A tryptophan, set in a helix and accompanied by several histidines, was the most distinctive residue of this site on a DinB family protein from Bacillales. The binder was a helical miniprotein of 73 residues. All structures and binding effects described here came from computer prediction, with none measured at the bench.

The target sequence, possibly one domain of the full protein, was: MEKLEYEWVKQTRQILLDQCKELNEDDFTKEFEFGFQSIRDSLVHVAGCYHAWLGSFVLSETSSPLLTKEVLNTMQVDDIKRYFEQADRYVEKVFEQFTDKFDESIEKELAWRANSGLIRKTPRQLLVHSITHESHHKGQIVAMLRLLGHTPKNTDILGLSAKELTK

The starting binder was: SKEELRARLFAELDKIMEEENAKAEAAGRSDLDFVQAKKILYKAAERWARQGVDPKFARLAVEDFLRQLFGPQ

Predicted starting complex, target first:
Amino acid sequence: MEKLEYEWVKQTRQILLDQCKELNEDDFTKEFEFGFQSIRDSLVHVAGCYHAWLGSFVLSETSSPLLTKEVLNTMQVDDIKRYFEQADRYVEKVFEQFTDKFDESIEKELAWRANSGLIRKTPRQLLVHSITHESHHKGQIVAMLRLLGHTPKNTDILGLSAKELTK
Amino acid sequence: SKEELRARLFAELDKIMEEENAKAEAAGRSDLDFVQAKKILYKAAERWARQGVDPKFARLAVEDFLRQLFGPQ
């Protein structure tokens, strides 16, 4: 996984976030019996995965990477975009600081969960997990959009234009 | 204090999840997912509310616990 490939991930996420910004409050917050509750909860959950594994576990830059439900319940799409922007900075720092250590295990307790025990993972595992985890929940969010009666925009990487692929 | 109460509630939620995951393992099933865990842990919040815990505080504690447990997964 390289910086260019992550740029494609960010570009496709922006398409989804822009579509979610057009939703009314009821659609944005409707809870489903699959996935991670609502579209809002799912978006925050996706960004939180980057904060937890990369910001906290790999980089040790935050001990409180996850948001409370009380904070999450106040968030609009623009708030979620800012949470993703910080997640993107963590990804950039992992590329900058851990390229030569991508396969070296980090072993420690999780800062965000008491009594986690020792967790042993590599930066490569956690970067790949975070990106594929985003893709997994994007599929669920797309299904939620369709169940709400919206036609999802194309958020596949192969749907990006030549201009988007070169950014 | 509210901090001490939250810590006690989290300890109880950890125990509940450990017991339920042990039951699932004994039955040859995977650990509980978010949806399954939410159903079970909301019953704990209802029980705490009946025991005098502020209902809003109890529900938020369960929600925060779920997000700490399942947030990175």

The binder's second helix lay against a target loop running from Glu31 to Gln37. Its third helix met the target's stretch from Thr68 to Glu70, and its C-terminal tail reached the target's Trp53, Trp112 and histidines. Each variant was made from the best design so far, the incumbent, and compared with it.

## Variant 1: position 34

Methionine in place of Phe34, in the binder's second helix, was predicted to be harmless. The phenyl ring had rested against the target's Phe36 and Gln37, whereas methionine reached only Phe36. A flexible nonpolar chain apparently served about as well as a ring, even though the binder's Lys38 also lost its salt bridge to the target's Glu31. The starting design remained the incumbent.

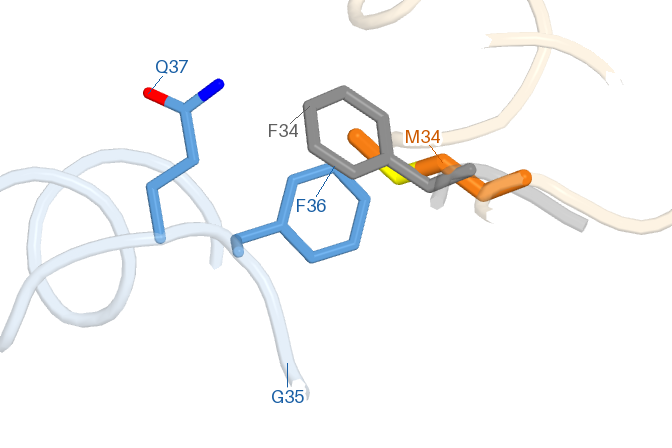
Methionine in place of binder Phe34 near target Phe36 and Gln37, with the old side chain gray, the new one orange and target residues blue. Throughout, dashed lines are the polar contacts of just the one model drawn; a bond that most other predictions lack is treated as absent in the text.

## Variant 2: positions 35 and 63

Isoleucine in place of Val35 and methionine in place of Glu63, in the binder's second and third helices, together left predicted affinity about level. Isoleucine, like valine, only grazed the target's loop. Methionine kept the contact with the target's Lys69 and added one with Gln37. Meanwhile the binder's Arg67 traded its bonds to the target's Gln37 and Asp41 for a hydrogen bond to the Leu67 backbone. Neither change was kept.

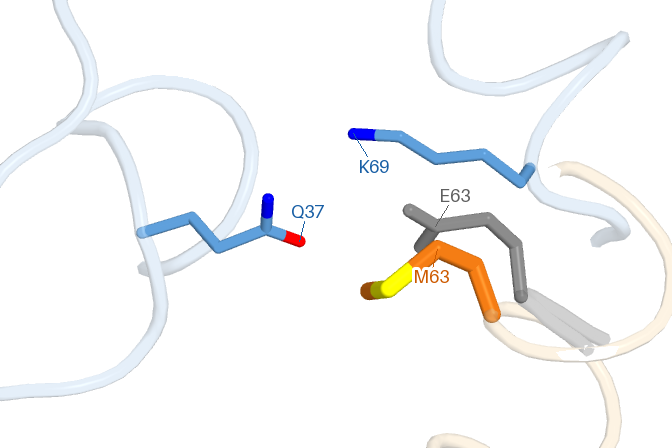
Methionine in place of binder Glu63, with target Gln37 and Lys69.

## Variant 3: position 67

With glutamine in place of Arg67 in the binder's third helix, the predicted effect was neutral. Arginine had formed a hydrogen bond to the target's Gln37 and a salt bridge to Asp41, but it also lay near the like charge of the target's Lys69. Glutamine made almost no contact. Relief of that repulsion may have offset the lost bonds. The incumbent kept its arginine.

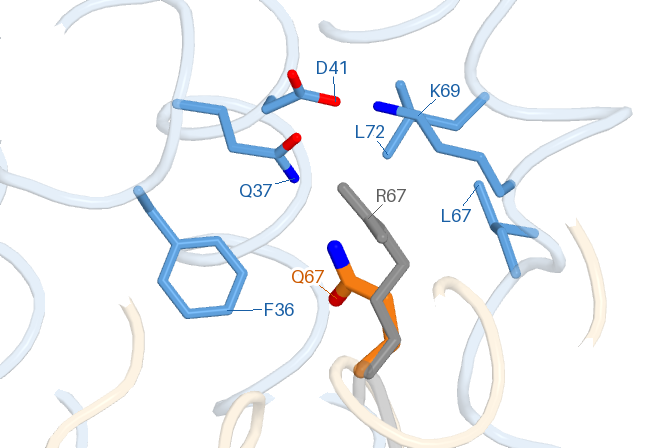
Glutamine in place of binder Arg67, among target residues including Gln37, Asp41 and Lys69.

## Variant 4: position 38

Asparagine in place of Lys38, in the binder's second helix, gave a poorer predicted binder. Lysine had lain along the target's Gln37 and paired its charge with Glu31. The short, neutral asparagine lost the salt bridge and scarcely reached Gln37. Since the bridge had vanished without cost in variant 1, lysine's length probably counted along with its charge. The change was dropped.

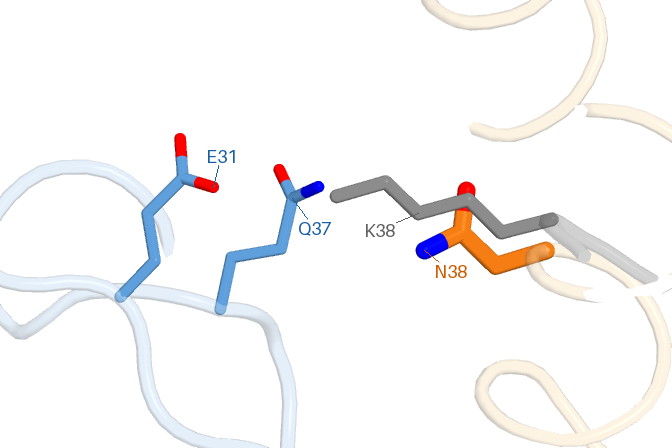
Asparagine in place of binder Lys38, with target Glu31 and Gln37.

## Variant 5: position 69

Predicted affinity was essentially unchanged with methionine in place of Leu69 in the binder's third helix. Both side chains only brushed the target's Arg113. Exchanging similar nonpolar residues at the margin of the interface presumably offered little to gain or lose, and leucine stayed.

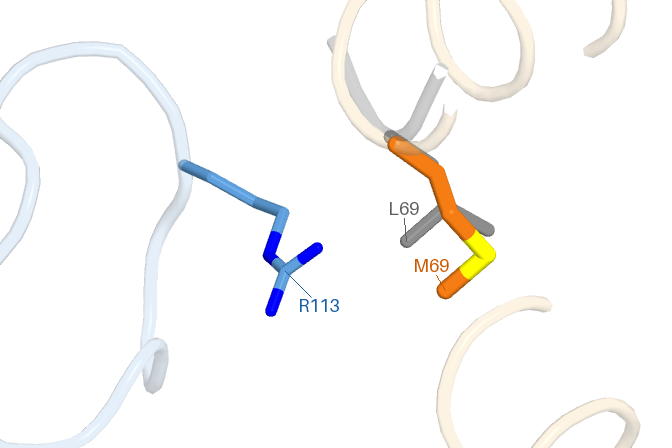
Methionine in place of binder Leu69, beside target Arg113.

## Variant 6: position 71

Isoleucine in place of Gly71, at the start of the binder's tail, had a positive predicted effect. Glycine had offered only a backbone hydrogen bond to the target's His45. Isoleucine gave that up and nestled against the target's Cys49, Leu66 and Trp112, while the backbone of the binder's Gln73 gained a bond to the target's His137. Covering a hydrophobic patch that glycine left bare was the likely benefit. This variant became the incumbent.

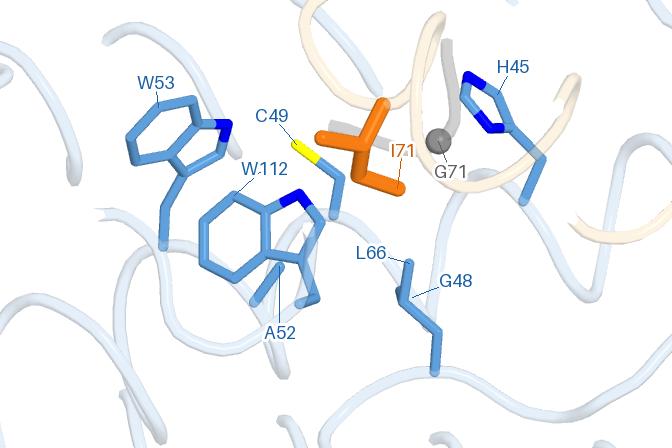
Isoleucine in place of binder Gly71, among target residues including His45, Cys49, Leu66 and Trp112.

## Variant 7: position 38

Valine in place of the binder's Lys38 was predicted to be very harmful. In the incumbent, lysine formed both a salt bridge with the target's Glu31 and a hydrogen bond with Gln37. Valine's short hydrocarbon side chain could supply neither, a plausible reason why the variant could not be placed reliably on the target. Lysine was retained.

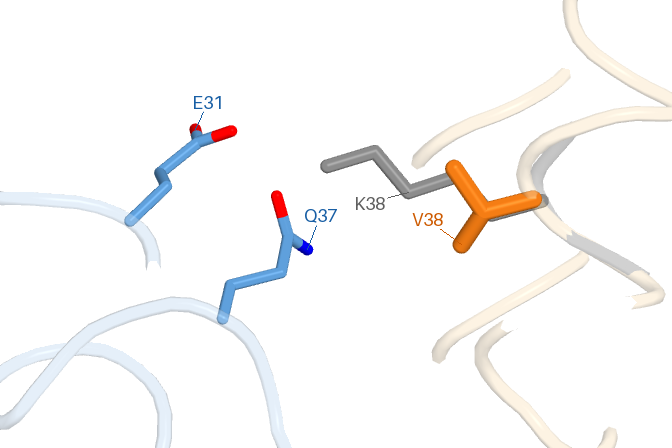
Valine in place of binder Lys38, laid onto the earlier design's pose, with target Glu31 and Gln37.

## Variant 8: position 39

Arginine in place of Lys39, in the binder's second helix, was expected to bind about as strongly as the incumbent. Lysine had hardly met the target's Glu33, and the longer arginine formed a salt bridge with it. Ion pairs exposed to water often contribute little, which may explain why this one brought no clear gain. It was not carried forward.

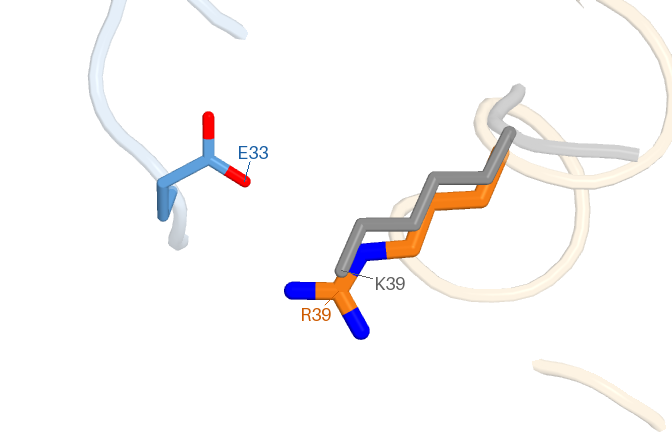
Arginine in place of binder Lys39, beside target Glu33.

## Variant 9: position 64

Predicted affinity was far lower with histidine in place of Asp64 in the binder's third helix. Aspartate had sat against the target's Thr68 and accepted a hydrogen bond from the Lys69 backbone. Histidine lost that bond and most of the contact, and the binder's Lys38 and Glu63 both lost hydrogen bonds to the target's Gln37. A compact carboxylate seemed to fit this backbone site much better than a bulkier ring. The incumbent stood.

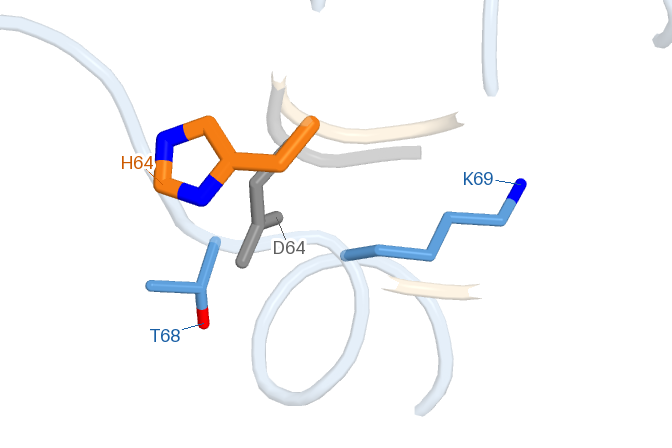
Histidine in place of binder Asp64, with target Thr68 and Lys69.

## Variant 10: positions 38 and 63

Threonine in place of the binder's Lys38, combined with glutamine in place of its Glu63, made a much poorer predicted binder. Both original residues had hydrogen-bonded to the target's Gln37, and lysine had also paired with Glu31. No dependable arrangement of the new complex emerged. Earlier results at position 38 cast suspicion on threonine, but the two effects could not be separated. Both changes were discarded.

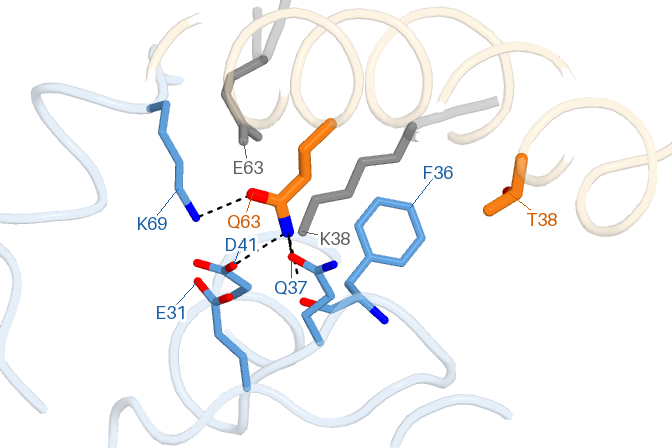
Threonine in place of binder Lys38 and glutamine in place of Glu63, with target residues including Glu31, Gln37 and Lys69.

## Variant 11: position 72

Valine in place of Pro72, in the binder's tail, was predicted to be harmless. It leaned on the target's Trp53 as proline had, though the backbone hydrogen bond to the target's His129 disappeared. Proline's rigid ring was apparently dispensable, but another small nonpolar residue offered no advantage. The incumbent was unchanged.

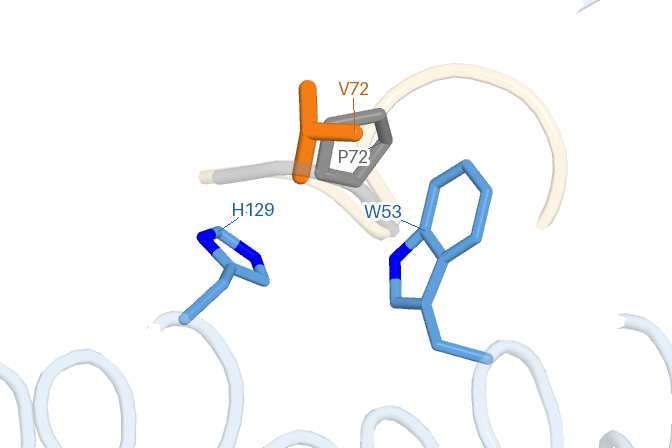
Valine in place of binder Pro72, with target Trp53 and His129.

## Variant 12: positions 34 and 70

With tyrosine in place of Phe34 and leucine in place of Phe70, in the binder's second and third helices, predicted affinity was higher. Each kept its predecessor's partners: the target's Phe36 for both, and Gln37 for tyrosine. The differences lay nearby, where the binder's Val35 and Lys39 engaged the target's Glu33. The binder's Arg67 also left the target's Asp41 and the repulsive Lys69, and bonded to the Leu67 backbone. The helices may have seated better, but neither change could be credited alone. Both entered the new incumbent.

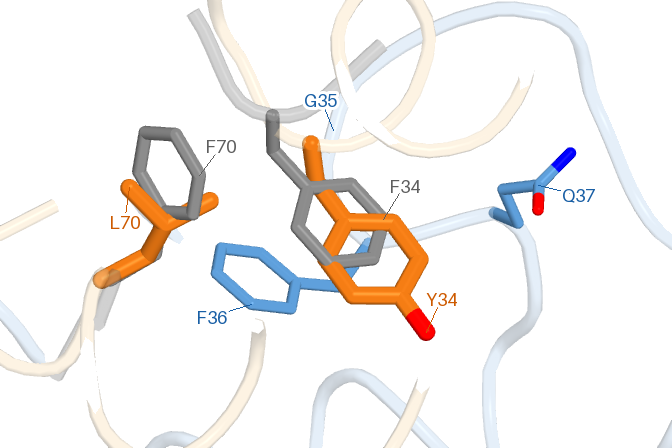
Tyrosine in place of binder Phe34 and leucine in place of Phe70, with target Gly35, Phe36 and Gln37.

## Variant 13: position 71

Glycine in place of the binder's Ile71 had a negative predicted effect. Isoleucine had by then been lodged among the target's Ala52, Trp53, Leu66 and Trp112. Glycine made backbone hydrogen bonds to the target's His45 and His133, and the binder's Pro72 took up contacts with the target's Ala52 and Trp53. These evidently did not make up for the missing side chain, in agreement with variant 6. Isoleucine stayed.

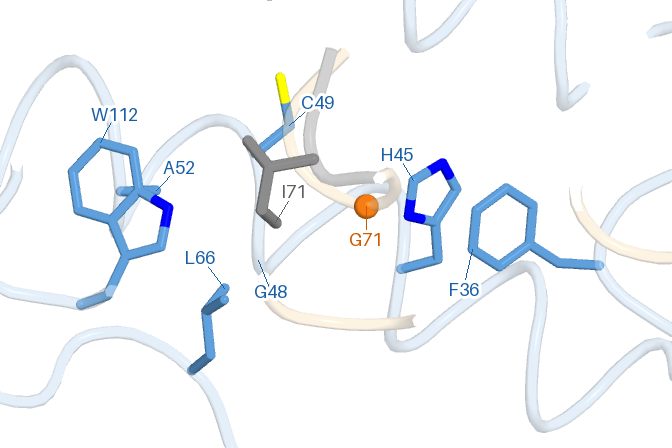
Glycine in place of binder Ile71, among target residues including His45, Ala52, Leu66 and Trp112.

## Variant 14: position 67

The variant with lysine in place of the binder's Arg67 was expected to be a far weaker binder. Arginine had hydrogen-bonded to the backbone of the target's Leu67 and lain against Leu72, whereas the lysine variant had no trustworthy docked structure. Charge alone was apparently insufficient. Glutamine had been tolerated in the starting design, so arginine's broad guanidinium group may have mattered only in this later arrangement. The change was rejected.

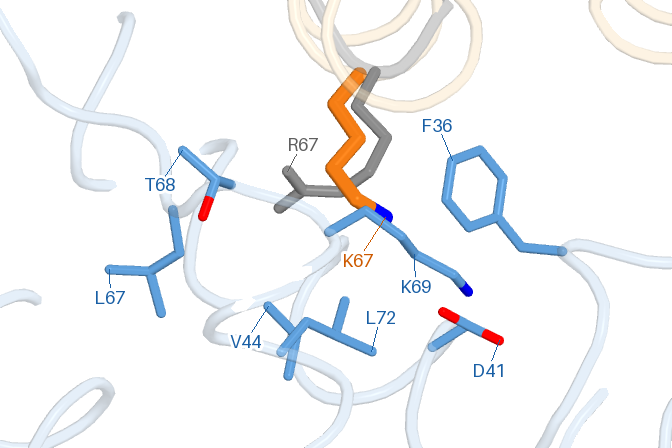
Lysine in place of binder Arg67, among target residues including Leu67, Lys69 and Leu72.

## Variant 15: position 60

Glutamine in place of Leu60, in the binder's third helix, was predicted to be harmful. Both residues lay against the target's Lys69 and Glu70, so the contacts did not explain the difference. Leucine may simply have been a better cover for the hydrocarbon stems of those charged side chains. It was retained.

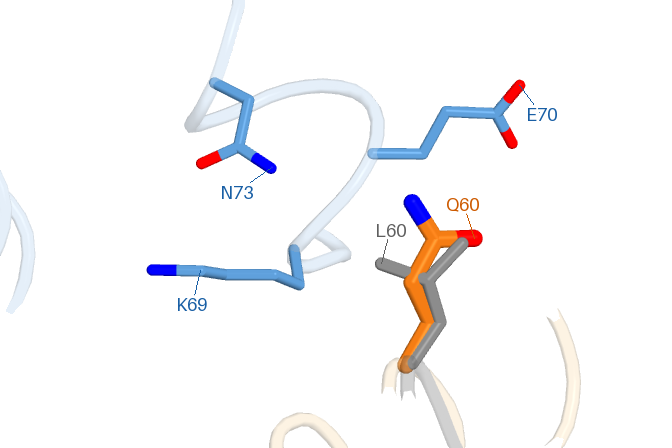
Glutamine in place of binder Leu60, with target Lys69, Glu70 and Asn73.

## Variant 16: positions 64 and 71

Glutamate in place of the binder's Asp64, together with leucine in place of its Ile71, had a strongly negative predicted effect. The complex could not be modelled with confidence. Glutamate's extra methylene might have spoiled the bond to the backbone of the target's Lys69, or leucine's different branching might have fitted poorly by the target's Leu66 and Trp112. Either or both could have been responsible, and neither was kept.

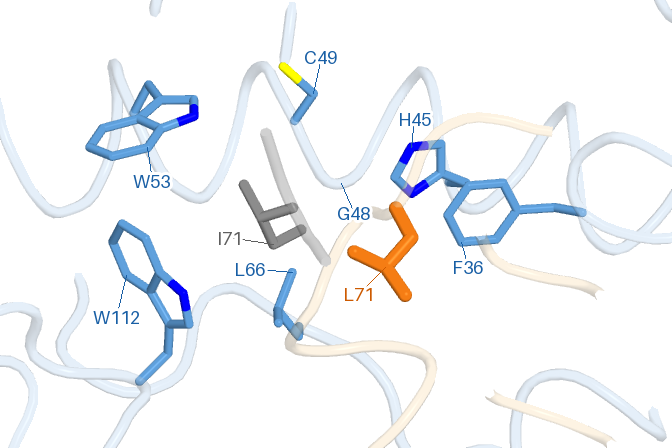
Leucine in place of binder Ile71, laid onto the earlier design's pose, with target residues including Trp53, Leu66 and Trp112.

## Variant 17: position 34

Glutamate in place of the binder's Tyr34 gave a much poorer predicted binder. It still touched the target's Phe36 but no longer Gln37. The binder's Val35 came away from the target's loop, and its Lys38 lost the salt bridge to the target's Glu31. Phenylalanine, methionine and tyrosine had all been accepted here, suggesting that a negative charge was unwelcome beside an aromatic ring in an already acidic loop. Tyrosine stayed.

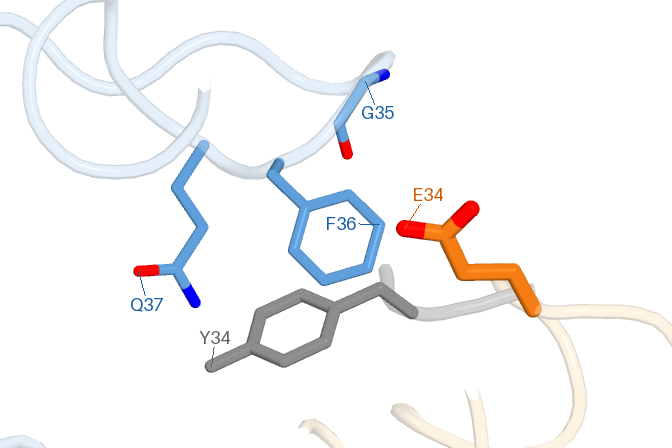
Glutamate in place of binder Tyr34, with target Gly35, Phe36 and Gln37.

## Variant 18: positions 70 and 71

Predicted affinity was much lower with valine in place of the binder's Leu70 and glutamate in place of its Ile71. Valine left the target's Phe36 and occupied isoleucine's former site among Ala52, Trp53, Leu66 and Trp112, while glutamate touched only Trp53. The binder's Val35 also lost contact with the target's Glu33 and Phe34. The tail may have shifted to keep a charge off the hydrophobic patch, although neither change was tested alone. The incumbent was kept.

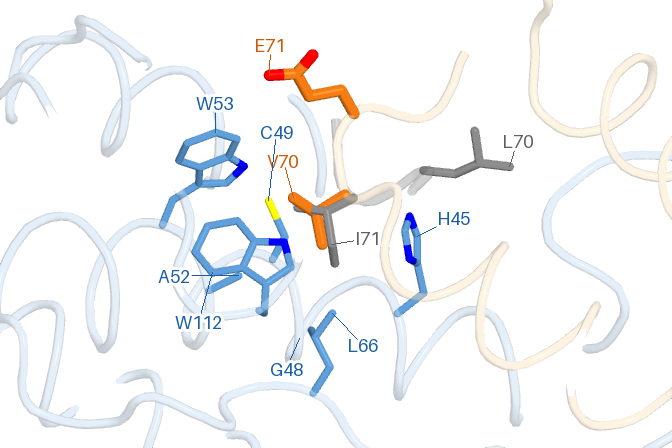
Valine in place of binder Leu70 and glutamate in place of Ile71, with target residues including Ala52, Trp53, Leu66 and Trp112.

## Variant 19: position 72

Aspartate in place of the binder's Pro72 was predicted to be helpful. In the incumbent, proline had only skimmed the target's Trp53, His129 and His133. Aspartate pressed against Trp53 and His129 and hydrogen-bonded to both, while the binder's Ile71 gave up its contacts with the target's Ala52 and Trp53. Indole and imidazole rings can donate hydrogen bonds, so a carboxylate probably exploited what the side chains of proline and valine could not. This variant became the incumbent.

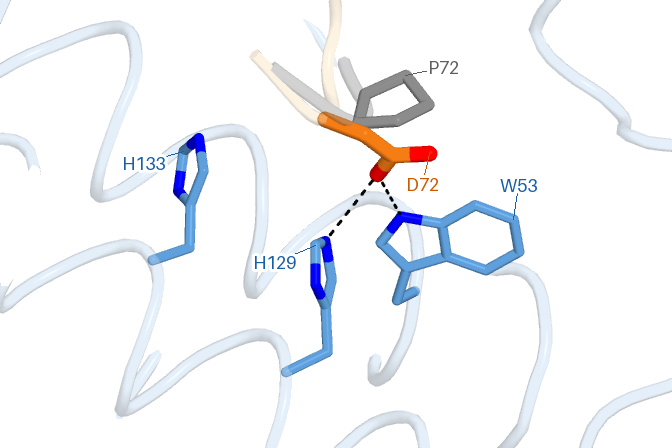
Aspartate in place of binder Pro72, with target Trp53, His129 and His133.

## What the predictions favored

The best design overall carried Tyr34, Leu70, Ile71 and Asp72. It was a far better predicted binder than the starting design, and its interface was modelled with confidence.

Its sequence was: SKEELRARLFAELDKIMEEENAKAEAAGRSDLDYVQAKKILYKAAERWARQGVDPKFARLAVEDFLRQLLIDQ

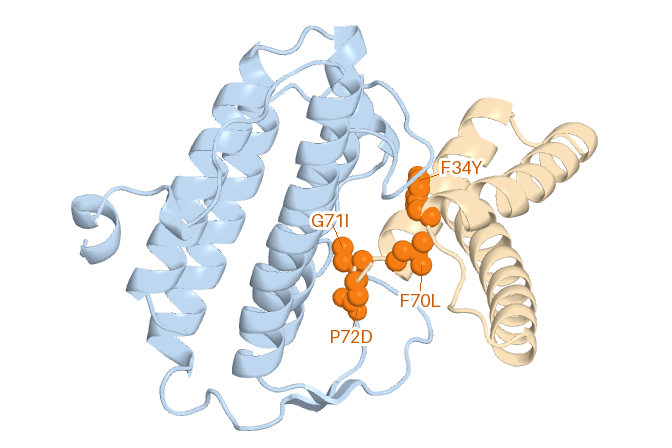
The whole final complex, with the target pale blue, the binder pale orange and the side chains that differ from the start as orange spheres.

In the binder's tail, the predictions favored a hydrophobic side chain beside a polar one. Isoleucine at position 71 covered the target's Cys49, Leu66 and Trp112, while aspartate at 72 bonded to the target's Trp53 and His129. The backbone of the binder's Gln73 met the target's His45, His133 and His137.

In the third helix, they favored leucine at 60 against the target's Lys69 and Glu70, aspartate at 64 for the Lys69 backbone, and, in the later designs, arginine at 67 for the target's Leu67 backbone. In the second helix, they favored a large, uncharged residue at 34 against the target's Phe36, and a long, positive lysine at 38 reaching the target's Glu31 and Gln37. Binder positions 39 and 69 tolerated conservative changes.

The changes to avoid in the binder, by these predictions, were short neutral residues at 38, a negative charge at 34, glutamine at 60, histidine at 64, lysine at 67 and glycine at 71. Glutamate at 64 and leucine or glutamate at 71 were also suspect, though each was seen only alongside another change.